The target is an RNA-binding protein from the Terrabacteria group, or possibly one domain of it: MSIDGDVIRLGQFLKLADVVEAGSEVKAVLASGSVSVNGEVETRRGRQLRPGDEVTLPGEQLRVG

The starting binder is an antibody Fv with a heavy and a light variable domain: VH: QVQLVQSGAEVKKPGASVKVSCKASGYTSTERDIHWVRQAPGQGLEWMGRIIPRNGDTKYAPRLQDRVTMTRDTSTSTVYMELSSLRSEDTAVYYCARWAYGGLNKSDYWGQGTTVTVSS VL: DVVMTQSPLSLPVTLGQPASISCKSSQSLLDSERIIDLNWFQQRPGQSPRRLIYEASNRFSGVPDRFSGSGSGTDFTLKISRVEAEDVGVYYCMQDLQLPFTFGQGTRLEIK

The site is a highly charged patch of helices and loops. The heavy chain meets target Ile8, Lys15, Leu16, Asp18 and Glu21, while the light chain covers the stretch from Glu21 to Ser24 and the basic loop bearing Arg44 and Arg45. Binder residues are labelled heavy or light and numbered sequentially along each chain; residues without either label belong to the target.

Each trial is compared with the parent sequence, meaning the best design up to that point. All structures and effects of substitutions are computational predictions, not measurements.

## Trial 1: light Gln98

Light p.Gln98Glu adds a negative charge in CDR-L3, where the glutamine only grazes target Ala22 and Ser24. The substitution is predicted to be helpful and enters the parent sequence. Glutamate brushes the same residues just as lightly, so the contacts do not explain the gain.

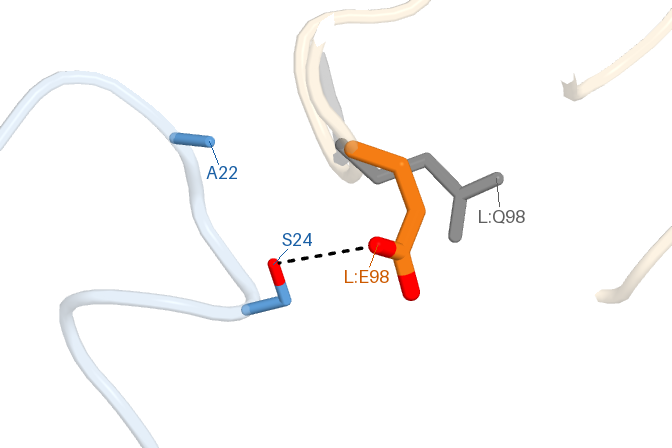
Light p.Gln98Glu beside target Ala22 and Ser24, with the old side chain in gray, the new one in orange and target residues in blue. Only one of the repeated predictions is pictured each time, with dashes for its possible hydrogen bonds; a bond that most other predictions lack is treated as absent in the text.

## Trial 2: light Leu99

Light p.Leu99Ser replaces a CDR-L3 leucine that rests against target Ala22. This is predicted to be very harmful, and the leucine stays. The variant cannot be placed on the target with confidence, perhaps because a small polar serine gives up the nonpolar cover over Ala22.

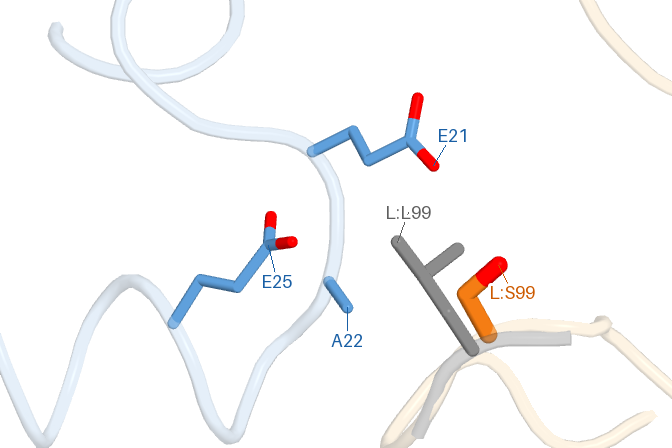
Light p.Leu99Ser with target Glu21, Ala22 and Glu25.

## Trial 3: light Leu97

Light p.Leu97Ile alters a CDR-L3 residue that lies against target Gly23 and Ser24 and hydrogen bonds to both through its backbone. The swap is predicted to be harmful and is dropped. No reliable pose emerges. Isoleucine is equally hydrophobic but branches closer to the main chain, which may disturb this close backbone pairing.

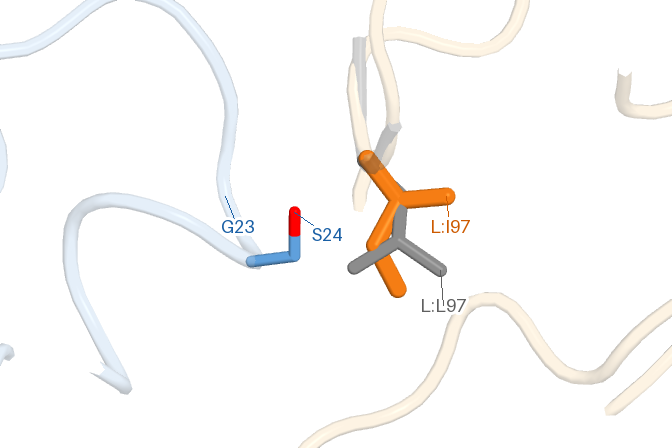
Light p.Leu97Ile next to target Gly23 and Ser24.

## Trial 4: heavy Arg32

In CDR-H1, heavy p.Arg32Tyr replaces an arginine that leans on target Leu16. Tyrosine is predicted to be strongly harmful, so the parent sequence is unchanged. The binder's placement becomes uncertain; a rigid ring may be unable to follow the path of the long, flexible arginine.

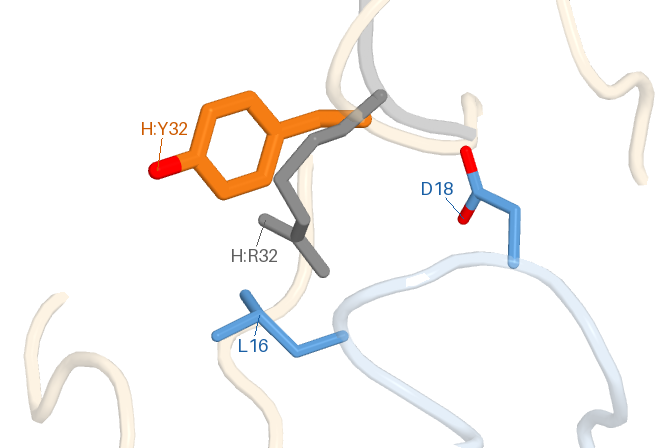
Heavy p.Arg32Tyr, laid onto the pose of the parent sequence, with target Leu16 and Asp18.

## Trial 5: light Leu97

Light p.Leu97His returns to the leucine whose backbone pairs with target Gly23 and Ser24. Predicted to be very harmful, it is not kept. There is no dependable structure to inspect, but the isoleucine and histidine results together suggest that leucine's shape matters, with a polar ring the poorer substitute.

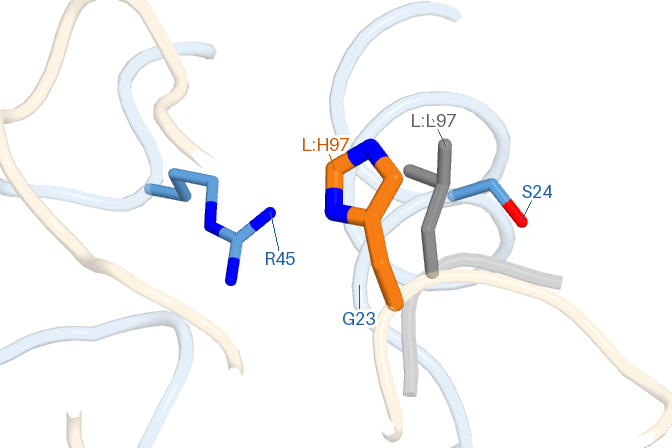
Light p.Leu97His with target Gly23, Ser24 and Arg45.

## Trial 6: light Leu99

Light p.Leu99His puts an imidazole in place of the leucine covering target Ala22. It is predicted to be harmful and is set aside. Histidine instead contacts and hydrogen bonds to Glu21, while heavy Arg54 loses its salt bridge to target Asp18. The new polar bond apparently does not make up for what is lost, and as with serine, a nonpolar partner seems to suit Ala22 better.

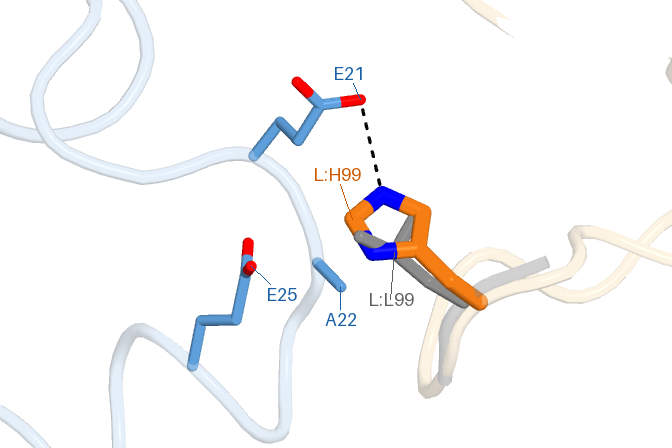
Light p.Leu99His near target Glu21, Ala22 and Glu25.

## Trial 7: light Ile35

Light p.Ile35Asn changes a CDR-L1 isoleucine that sits against target Arg45. The effect is predicted to be severely harmful, and isoleucine is retained. The variant has no trustworthy pose. Light Asp31 and light Asp37 already pair with the charge of Arg45, so the isoleucine probably supplies complementary nonpolar packing that an amide cannot.

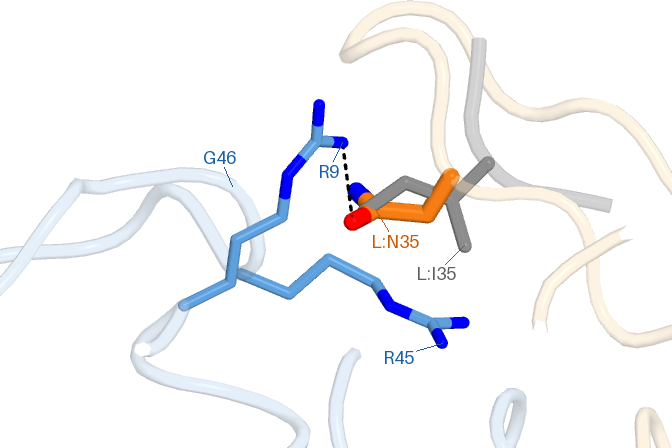
Light p.Ile35Asn with target Arg9, Arg45 and Gly46.

## Trial 8: light Tyr54

Light p.Tyr54Gln affects a framework tyrosine in marginal contact with target Gln12. The substitution is predicted to be harmless but neutral, so the parent sequence keeps tyrosine. Glutamine makes no lasting contact with the target, and the position seems to contribute little either way.

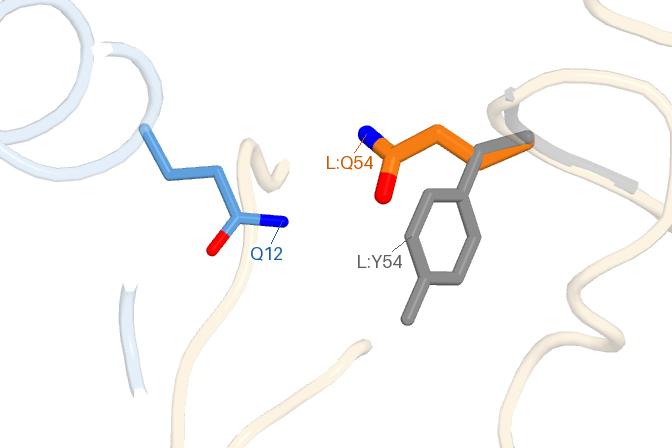
Light p.Tyr54Gln beside target Gln12.

## Trial 9: heavy Arg50

Heavy p.Arg50Lys exchanges basic residues in CDR-H2, where arginine lies against target Glu21 and forms a salt bridge with it. Although it preserves the charge, lysine is predicted to be very harmful and is rejected. The complex is no longer modelled with confidence. Glu21 may need the reach and multiple hydrogen bond donors of the flat guanidinium group.

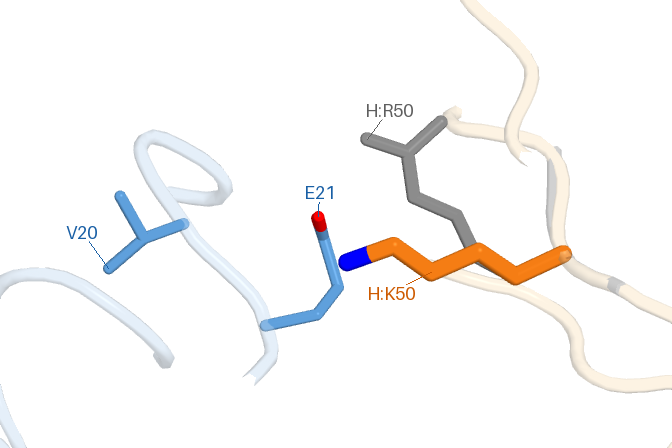
Heavy p.Arg50Lys, superimposed on the pose of the parent sequence, with target Val20 and Glu21.

## Trial 10: heavy Ile52

Heavy p.Ile52Phe enlarges a CDR-H2 side chain that abuts target Asp18. This is predicted to be highly harmful and goes no further. With no clear placement for the variant, one plausible reading is that the ring is too bulky for the space beside Asp18.

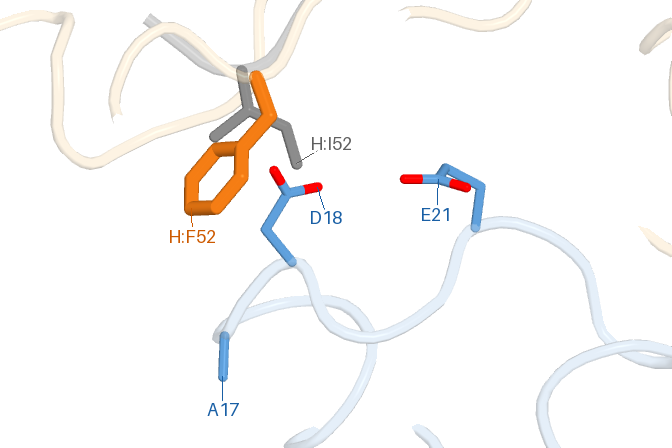
Heavy p.Ile52Phe with target Ala17, Asp18 and Glu21.

## Trial 11: heavy Gly103

Heavy p.Gly103Pro changes a CDR-H3 glycine that skims target Asp6, Val7, Ile8 and Gln12. Proline is predicted to be helpful and is carried forward. Its ring settles against Asp6, Val7 and Ile8, turning a glancing approach into real packing. The added surface probably accounts for the gain, and a stiffer loop may contribute.

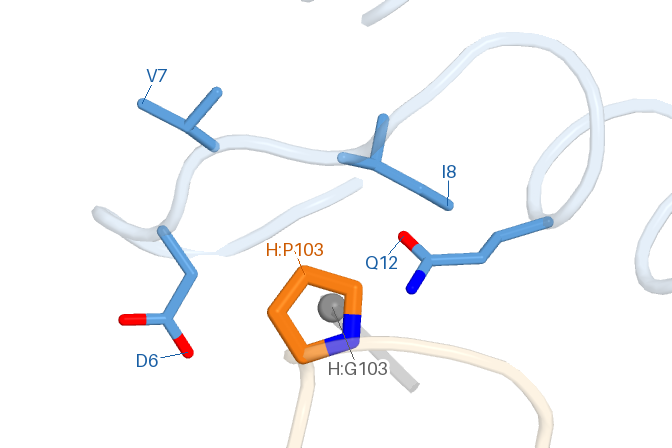
Heavy p.Gly103Pro alongside target Asp6, Val7, Ile8 and Gln12.

## Trial 12: heavy Arg32

Heavy p.Arg32Asn shortens the arginine that contacts target Leu16 and, in the current parent sequence, hydrogen bonds to its backbone. The change is predicted to be very harmful, so arginine remains. As with tyrosine, the pose is unresolved. Both results suggest a need for arginine's reach or its positive charge.

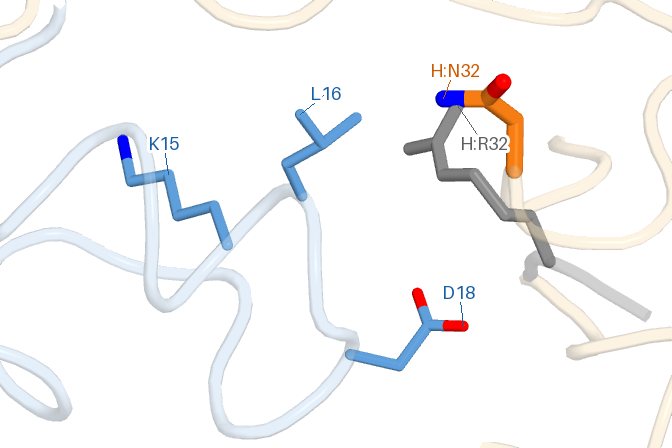
Heavy p.Arg32Asn with target Lys15, Leu16 and Asp18.

## Trial 13: heavy Asp33

Heavy p.Asp33Ser replaces a CDR-H1 aspartate that touches target Asp18, bonds to it through the backbone, and lies near the carboxylates of Asp18 and Glu21. The substitution is predicted to be helpful and joins the parent sequence. Serine keeps the backbone hydrogen bond and adds its own to Asp18, while heavy Leu104 gains contact with Ile8. The likely benefit is a hydroxyl donor where like charges previously repelled.

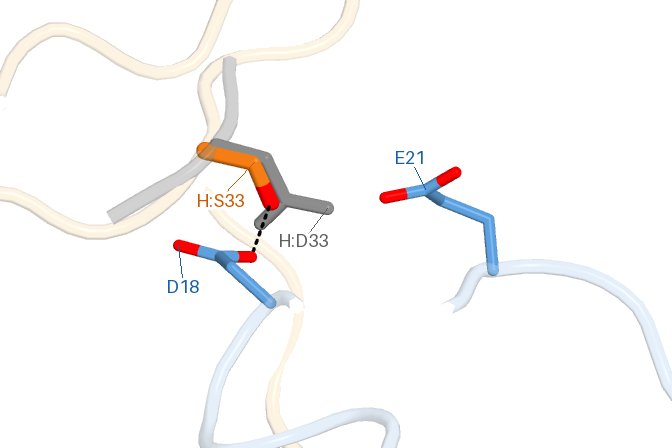
Heavy p.Asp33Ser near target Asp18 and Glu21.

## Trial 14: heavy Ser33 and Leu104

Heavy p.Ser33Asp + heavy p.Leu104Gly changes both the serine bonded to target Asp18 and a CDR-H3 leucine resting on Asp6 and Ile8. Together they are predicted to be harmful, and neither is kept.

Aspartate again sits near the negative charges of Asp18 and Glu21, and glycine only grazes Ile3. Elsewhere, light Asp37 loses a salt bridge to Lys15, although heavy Pro103 and light Leu97 gain some packing. Renewed repulsion fits the previous trial, but the share due to removing the leucine cannot be separated.

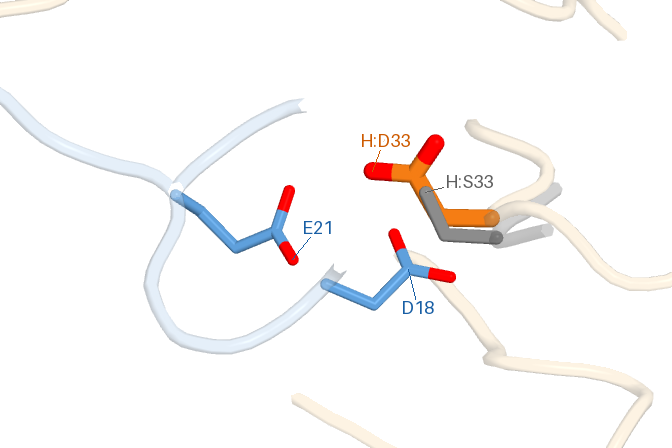
Heavy p.Ser33Asp with target Asp18 and Glu21.

## Trial 15: heavy Arg54 and light Asp96

Heavy p.Arg54Lys + light p.Asp96Tyr involves both chains. The CDR-H2 arginine now only brushes target Ala17 and Asp18, while the CDR-L3 aspartate forms a salt bridge with Lys15 and a backbone hydrogen bond with Gly23. The pair is predicted to be harmful and is discarded.

Lysine finds no stable contact, and tyrosine keeps only the backbone bond. Among other shifts, light Asp37 also loses its bridge to Lys15, while light Glu33 and light Glu55 gain polar contacts. Depriving Lys15 of acidic partners is a plausible cause, though this trial isolates neither substitution.

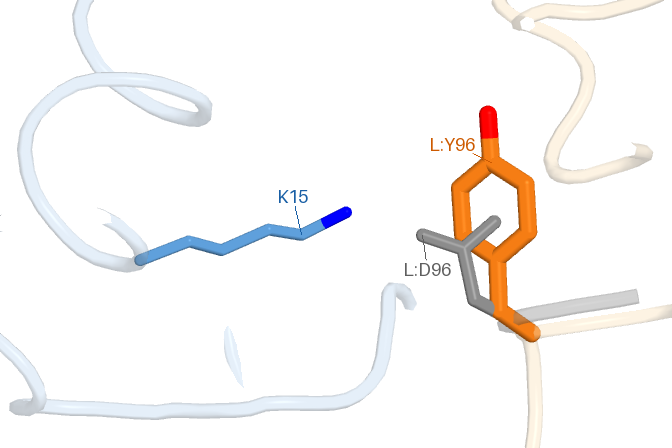
Light p.Asp96Tyr beside target Lys15.

## Trial 16: light Asp96

Light p.Asp96Gly, made alone, replaces the aspartate paired with target Lys15. Glycine is predicted to be harmful, leaving the parent sequence as it is. The backbone bond to Gly23 survives, and light Glu33 and light Leu97 gain contacts, but the salt bridge is gone. This points to the carboxylate itself as valuable, consistent with the tyrosine variant.

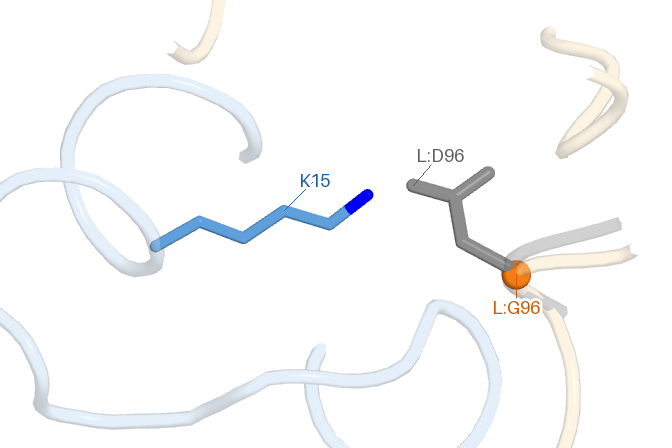
Light p.Asp96Gly beside target Lys15.

## Trial 17: heavy Ile52

Heavy p.Ile52Asn introduces an amide where isoleucine presses against target Asp18. It is predicted to be strongly harmful and is not adopted. Asparagine hardly reaches Asp18, heavy Lys59 loses a salt bridge to Glu21, and heavy Leu104 leaves Asp6, despite some added light chain packing. Taken with phenylalanine, this suggests that the position needs a medium-sized aliphatic residue, even though its neighbor is charged.

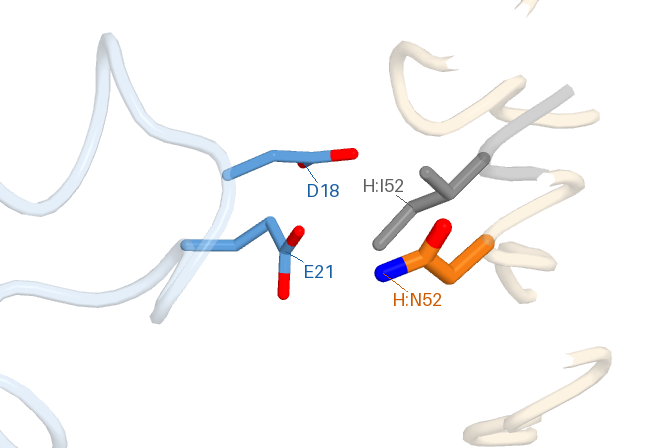
Heavy p.Ile52Asn with target Asp18 and Glu21.

## Trial 18: heavy Tyr101 and light Arg34

Heavy p.Tyr101His + light p.Arg34Gly alters a CDR-H3 tyrosine lying on target Lys15 and Leu16, and a CDR-L1 arginine with no persistent target contact. The combination is predicted to be helpful, and both substitutions are kept.

Histidine covers the same residues as tyrosine, and glycine likewise makes no steady contact. Neighboring light Glu33 gains hydrogen bonds to the backbone of Arg45 and Gly46, and heavy Pro103 regains contact with Asp6. Meanwhile, light Asp31 loses its packing against Arg45, and light Asp37 its bridge to Lys15. Glycine may let CDR-L1 fit the target loop better, but neither substitution can be credited alone.

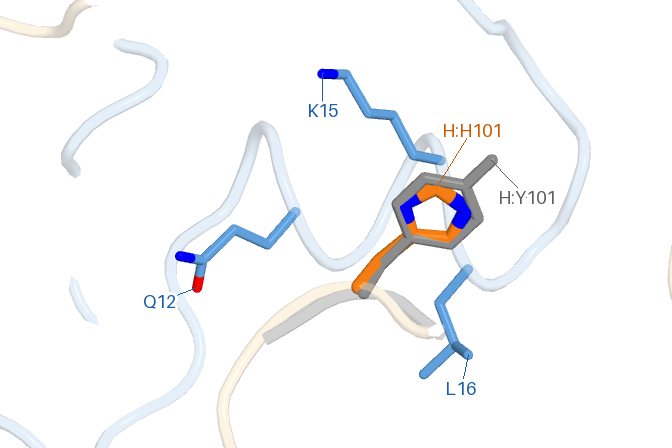
Heavy p.Tyr101His with target Gln12, Lys15 and Leu16.

## The resulting design

The best design overall is the one from trial 18: VH: QVQLVQSGAEVKKPGASVKVSCKASGYTSTERSIHWVRQAPGQGLEWMGRIIPRNGDTKYAPRLQDRVTMTRDTSTSTVYMELSSLRSEDTAVYYCARWAHGPLNKSDYWGQGTTVTVSS VL: DVVMTQSPLSLPVTLGQPASISCKSSQSLLDSEGIIDLNWFQQRPGQSPRRLIYEASNRFSGVPDRFSGSGSGTDFTLKISRVEAEDVGVYYCMQDLELPFTFGQGTRLEIK

It carries heavy p.Asp33Ser + p.Tyr101His + p.Gly103Pro and light p.Arg34Gly + p.Gln98Glu. Its interface is modelled with confidence and is predicted to be far better than that of the starting binder.

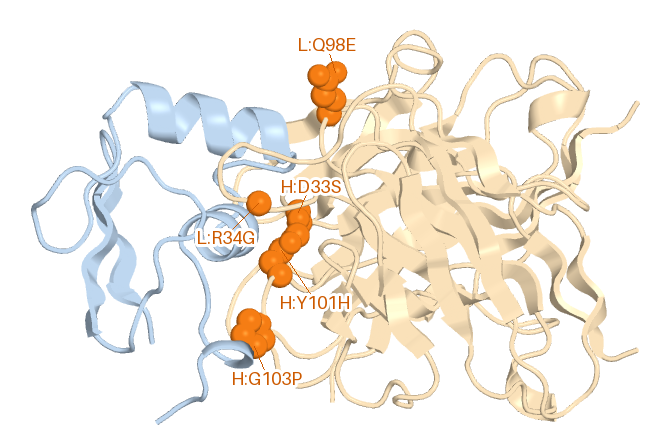
The whole final complex, with the target in pale blue, the binder in pale orange and the side chains that differ from the start as orange spheres.

## What the target wants

Around target Leu16, Asp18 and Glu21, the predictions favor arginine at heavy 32 and heavy 50, isoleucine at heavy 52, and a small neutral hydrogen bond donor, serine, at heavy 33. In CDR-H3, they favor proline at heavy 103 against the Asp6 to Ile8 segment, while either tyrosine or histidine at heavy 101 can cover Lys15 and Leu16.

On the light chain, they favor aspartate at 96 for target Lys15, leucine at 97 where the backbone pairs with Gly23 and Ser24, and leucine at 99 over Ala22. Target Arg45 is best met by light Ile35, with acidic residues nearby. Glutamate is preferred to glutamine at light 98, for no evident structural reason.

The predictions argue against placing an acid beside Asp18 and Glu21, removing the light Asp96 partner of Lys15, or making the aliphatic contacts polar just because the site is charged. Even conservative swaps, such as lysine at heavy 50 or isoleucine at light 97, are disfavored: at these positions, shape appears to matter along with charge and hydrophobicity.